User: The target is a SiaC family regulatory phosphoprotein domain-containing protein from Microscilla, possibly just one domain of it.

Target sequence: MHLFIPQGDFSPAIYWDYTIIRLDIRGESTMENPQDFYAHLIDLLQPSLAANPCKKLELNLDLSYLNTGSQKSLYELFEFFIDQGLDAYINWWVDDAEDDYELQAIGDYTCDFPAFRVRVLQRA

Starting minibinder: GIPYELVENKYGQFVVFVFIGDGEPVMSVSPVNDKDLADEVAENGLKAYKEFIKDLKKRDKELNQ

Predicted starting complex, target first:
Amino acid sequence: MHLFIPQGDFSPAIYWDYTIIRLDIRGESTMENPQDFYAHLIDLLQPSLAANPCKKLELNLDLSYLNTGSQKSLYELFEFFIDQGLDAYINWWVDDAEDDYELQAIGDYTCDFPAFRVRVLQRA
Amino acid sequence: GIPYELVENKYGQFVVFVFIGDGEPVMSVSPVNDKDLADEVAENGLKAYKEFIKDLKKRDKELNQ
């Protein structure tokens, strides 16, 4: 019913529930080669998405730090969701939901994905 | 010990798959280069999973109240 990848020293935790099409990514992403990690994630998601007619995705992003390669990989993950025809509903967790810099950074990610619905939430 | 399988990936690393419940769902843990670490990785992964699910349920309750 679901897949969990524990957080590593440089990689986030992944929780995937393919029965309700929910993905959680939590922690820091500071790997030297994040492409391998996120490509592996996409490979894990594809069979479940292909088998499930529901095209609504709940995405919970709780990423406290992304190095430059991981930022690129996250953008590519969003492109993958578009390619799969998913309607993504994103809960984007931040340290300070009133920080204009953090809100601008989220907007820079999402401006090319107008079909995604984004809700910014503050970490407790 | 907890039930798990080792599957070698294309990079020669060992992926530890921990089984939760009656063979489904399957918990995957990060690859290791040394299969002698598999027992420790499986136990730590299960502990991390339980903590993650506890926090996830708490957040879901707060968002849906």

Where does it sit?

Advisor: The binder's helix lies across target strands bearing F4, Y15, R22, R26 and W93, while its third strand meets target F4 and P6. All structures and effects here are computed predictions of the interface, not measurements.

User: What does the binder substitution S30V do?

Advisor: Computed binding goes up sharply, making this the template. Like serine, valine only grazes target P6, though it also approaches G8. Nearby, binder P25 and V26 gain contacts with the target's N-terminal residues. Valine favors strands, so it may steady this edge.

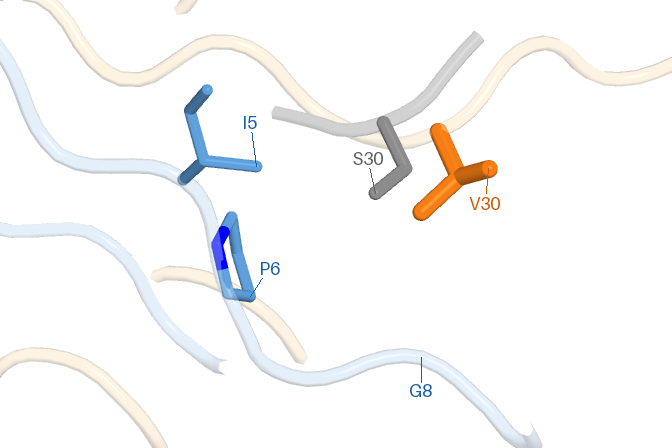
S30V beside target I5, P6 and G8, with the old side chain gray, the new orange and the target blue. Dashes in these pictures mark polar contacts in a single prediction; a bond that most other predictions lack is treated as absent in the text.

User: And D60N, in the helix?

Advisor: It is predicted to diminish binding greatly. The salt bridge to target R22 becomes a neutral hydrogen bond, suggesting that the charge matters.

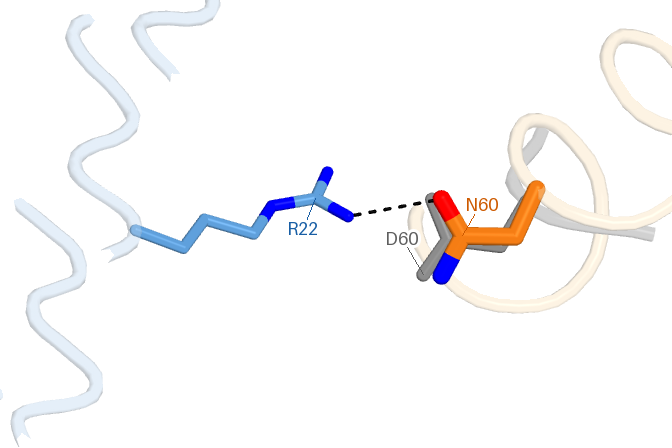
D60N beside target R22.

User: What about N33D/N44E/G45A?

Advisor: Computed binding drops steeply. Loop position 33 and helix position 44 make no lasting target contact, and 45 only brushes target F4 and P6 either way. Binder P25 loses contacts, but no single cause is clear.

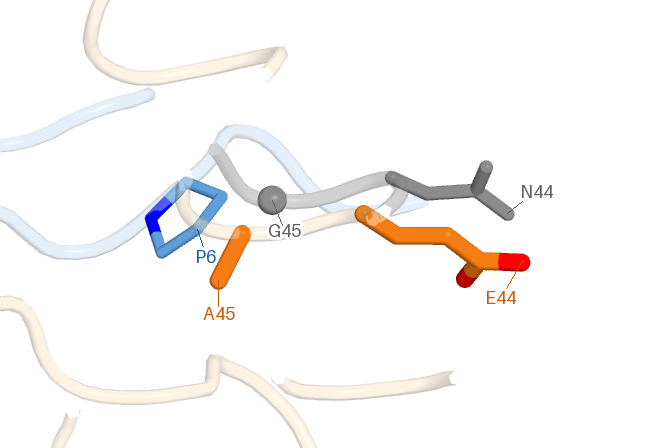
G45A and N44E, with target P6.

User: And V18R/V32I/G45A?

Advisor: This is much more likely to bind, by the model, and becomes the template. R18, on the second strand, now rests against target M1, while I32 stays out of contact and A45 remains marginal. Binder loop residue Y11 gains contacts with target helix residues A39 and H40, and a hydrogen bond to D43. That added patch may explain the gain, but no substitution can be credited alone.

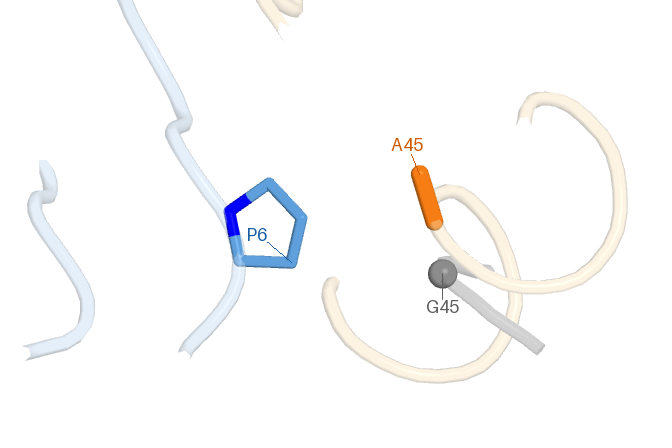
G45A near target P6.

User: How does D55Y fare?

Advisor: Computed binding holds level. The helix aspartate hardly reaches target R26, whereas tyrosine lies against it and hydrogen-bonds to target D62. Binder R59 also nears the like-charged target R123, perhaps offsetting this. The template stays.

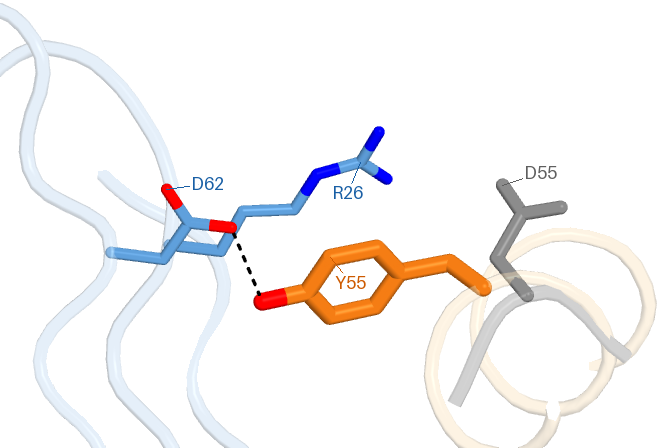
D55Y with target R26 and D62.

User: What happens with S28G, in the third strand?

Advisor: Predicted binding is about the same. Serine's hydrogen bond to the target F4 backbone disappears, while binder V29 picks up target L3. That bond seems dispensable.

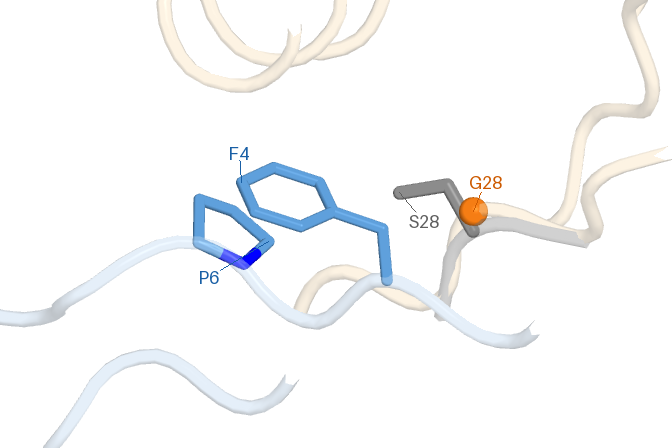
S28G beside target F4 and P6.

User: What about A48G/Y49D/R59L?

Advisor: The model makes this far less likely to bind and cannot place it reliably. In the template, A48 and Y49 cover target F4, Y49 also meets Y15, and R59 contacts target D62 and W93. Glycine and aspartate plausibly strip nonpolar cover from the aromatics, though the effects cannot be separated.

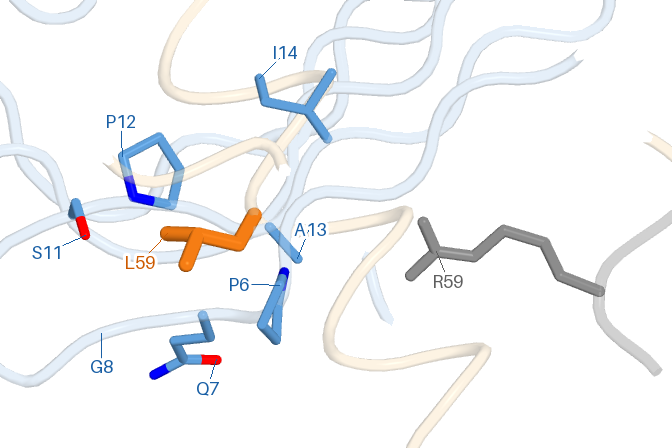
R59L, with the variant laid onto the template's pose and target P6, Q7, G8 and S11 to I14 drawn.

User: And D60E?

Advisor: Computed binding hardly moves. Glutamate keeps the salt bridge to target R22, although it comes near the like-charged target E58. Together with D60N, this points to charge mattering more than length.

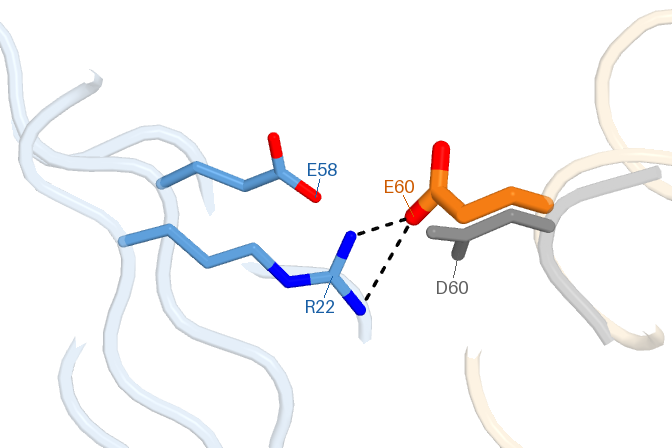
D60E with target R22 and E58.

User: What does E24M do in the third strand?

Advisor: It leaves predicted binding essentially unchanged. Methionine keeps glutamate's contact with target H2 and adds Y18, so an acid appears unnecessary here.

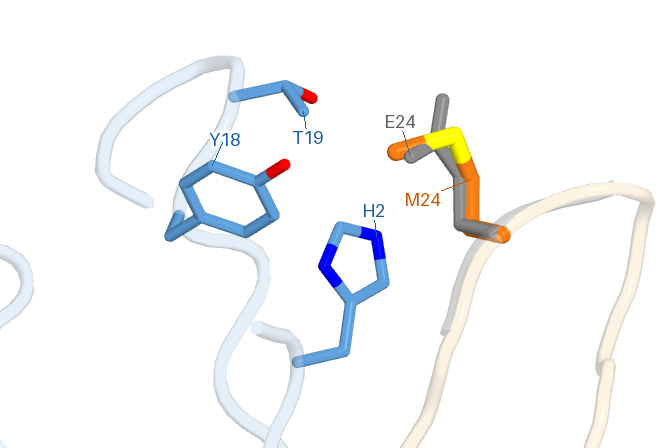
E24M with target H2, Y18 and T19.

User: What about E24P/V30L/A45V?

Advisor: This trial is predicted to diminish binding severely. P24 still meets target H2 and V45 remains marginal, but L30 loses target P6. Binder Y11 also slips off target D36, A39 and H40, so the changes may disturb how the binder sits.

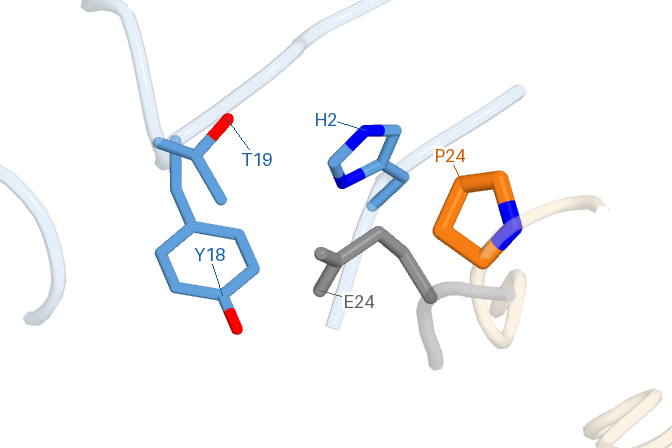
E24P with target H2, Y18 and T19.

User: And Y11M/F14I/V30G?

Advisor: Computed binding goes down a long way. Of tyrosine's contacts on the target helix, methionine keeps only H40, losing the D43 hydrogen bond. I14, on the second strand, gives up phenylalanine's contact with target H40, and G30 leaves target P6. Any of these losses could contribute.

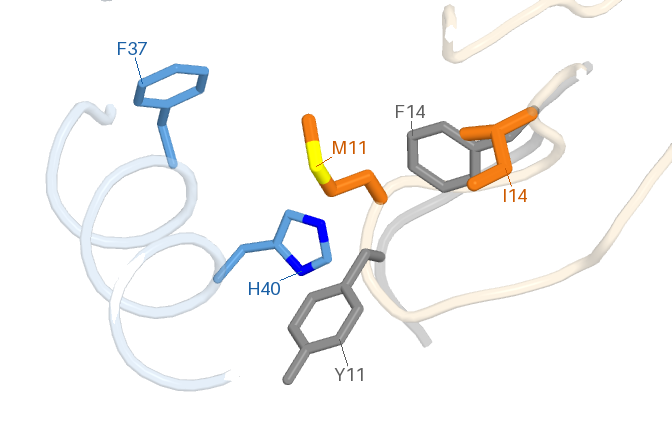
Y11M and F14I with target F37 and H40, the old binder laid onto the new pose.

User: How about A48K?

Advisor: By the model, it is about as likely to bind. Lysine retains alanine's contact with target F4, reaches P6 and hydrogen-bonds to the Q7 backbone. There seems to be room here, but filling it earns no clear gain.

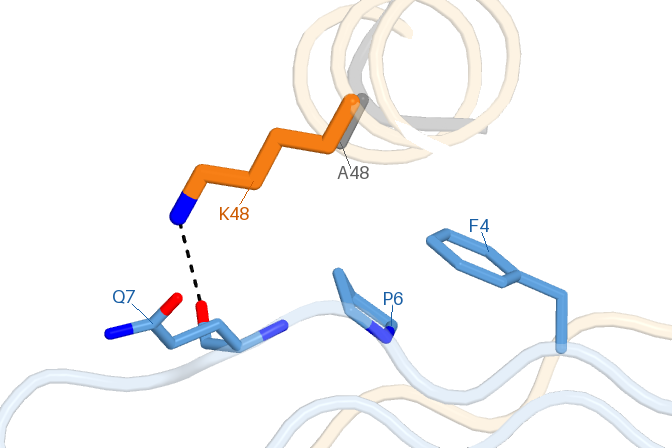
A48K with target F4, P6 and Q7.

User: And E24F?

Advisor: Computed binding stays steady. The ring keeps the contact with target H2 and adds T19, again suggesting a tolerant position. The template is still the V18R/V32I/G45A design.

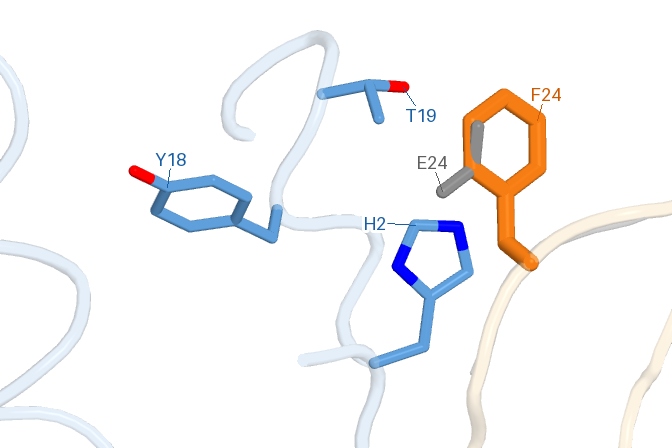
E24F with target H2, Y18 and T19.

User: What does N9M/A48Y/Y49F do?

Advisor: Computed binding goes down, plainly though not drastically. M9, on the first strand, moves onto target H40, Y48 adds target P6 to F4, and F49 keeps target F4 and Y15. Binder Y11 stops packing against target D43, but the contacts do not clearly explain the decline.

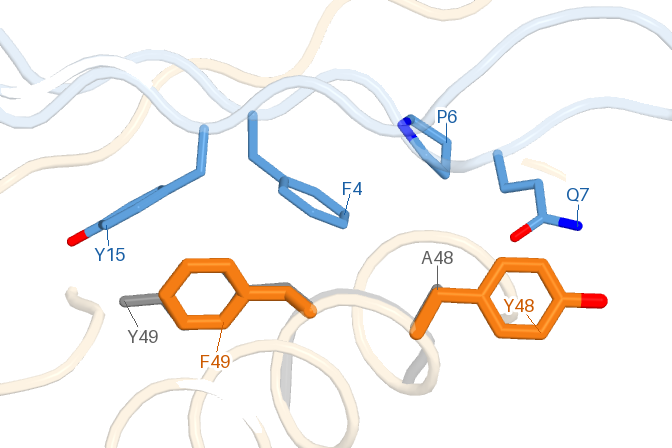
A48Y and Y49F with target F4, P6, Q7 and Y15.

User: What about N9P/Y11A/Y49R?

Advisor: It is much less likely to bind, by the model. P9 loses a faint contact with target H40, and A11 merely grazes that residue. R49 keeps target F4 and hydrogen-bonds to H2, but leaves Y15. The binder shifts, possibly because both tyrosines helped hold it in place.

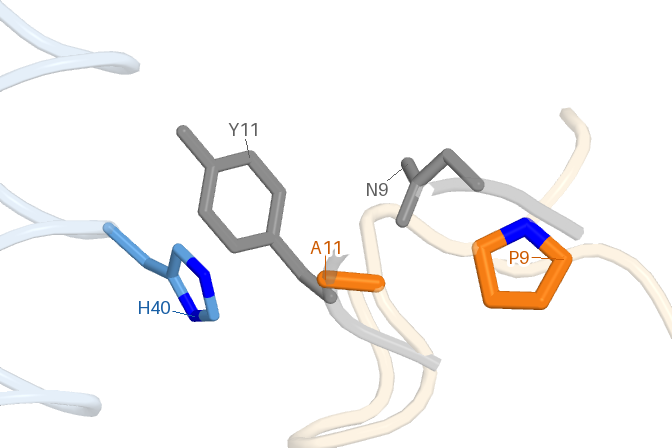
Y11A and N9P with target H40, the old binder laid onto the new pose.

User: And R59V?

Advisor: Predicted binding is little altered. Valine gives up the salt bridge to target D62 but still touches W93, so this charge pair appears optional. That hints that the earlier A48G/Y49D/R59L result owes more to positions 48 and 49.

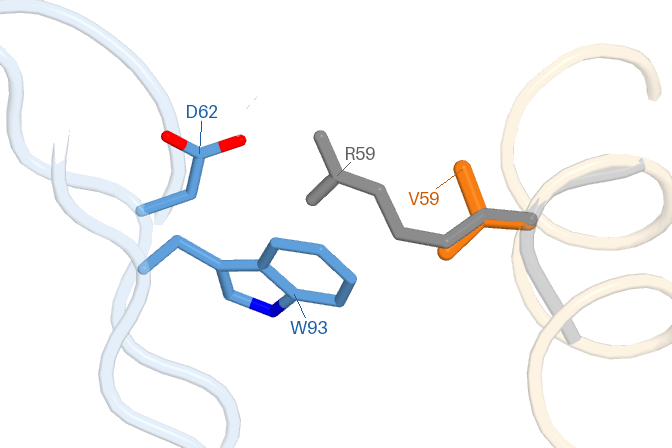
R59V with target D62 and W93.

User: How does K10H/A45L/A48L fare?

Advisor: It is predicted to diminish binding markedly. Loop residue H10 loses lysine's slight contact with target D43, L45 presses on target P6, and L48 stays on target F4. Binder Y11 leaves target D36, A39 and H40. Added bulk at 45 may change the fit, though that is not isolated.

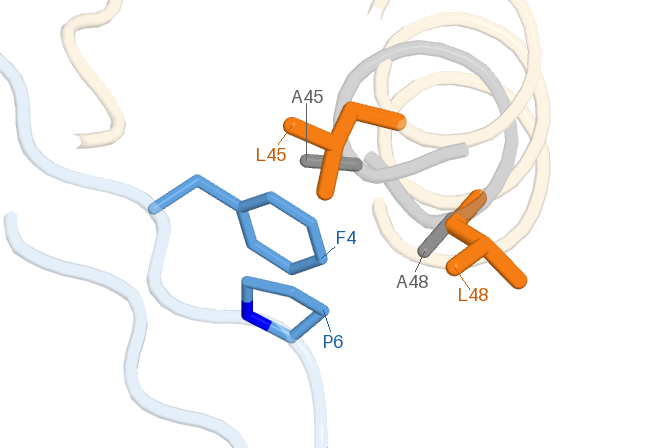
A48L and A45L with target F4 and P6.

User: And Y11A/F14L/V30T?

Advisor: Computed binding falls heavily, and no dependable placement emerges. The substitutions remove the rings that met target H40 and put a polar group where valine met target P6. The new contacts are unknown, so blaming any of these losses is tentative.

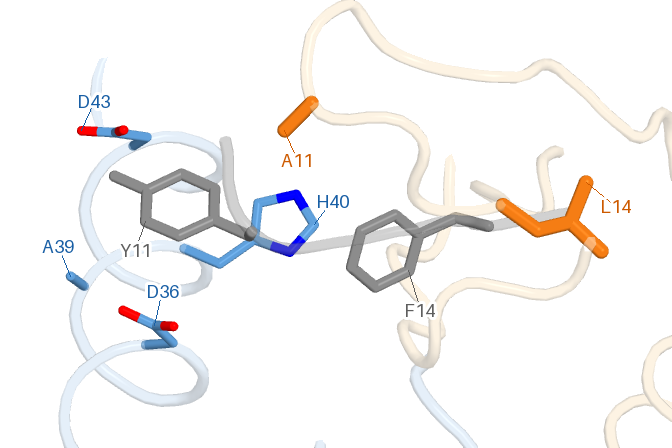
Y11A and F14L with target D36, A39, H40 and D43, the variant laid onto the template's pose.

User: Which design is best overall?

Advisor: The template carrying V18R/S30V/V32I/G45A, which is far more likely to bind than the start, by the model, and has a confidently predicted interface.

Final sequence: GIPYELVENKYGQFVVFRFIGDGEPVMSVVPINDKDLADEVAENALKAYKEFIKDLKKRDKELNQ

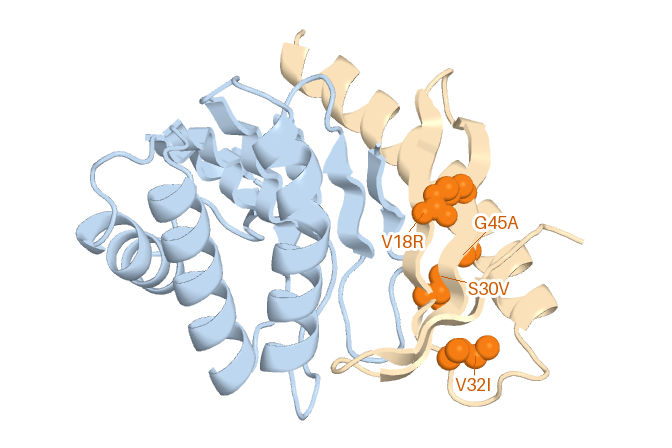
The final complex, target pale blue and binder pale orange, with side chains that differ from the start as orange spheres.

User: What does this target want from a binder?

Advisor: The predictions favor three contact regions. In the first, binder P25, M27 and V29 pair through their backbones with target H2 and F4, while R18 meets target M1. Valine at 30, beside target P6, does much better than serine.

In the second, the binder's helix covers the target's strands with hydrophobic side chains: Y49 and F52 on F4 and Y15, I53 and L56 on Y15, and L63 on W93 and L121. Position 60 favors an acid facing target R22.

In the third, aromatic Y11 and F14 meet the target helix at H40, with the tyrosine hydrogen-bonding to D43. Evidence for these rings comes only from combined substitutions.

Binder positions 24, 28, 48, 55 and 59 tolerate the single substitutions tried, but extra contacts there bring no clear predicted gain. The predictions argue against neutralizing D60 and, less certainly, against replacing Y11, putting a charge at 49 or going larger than alanine at 45.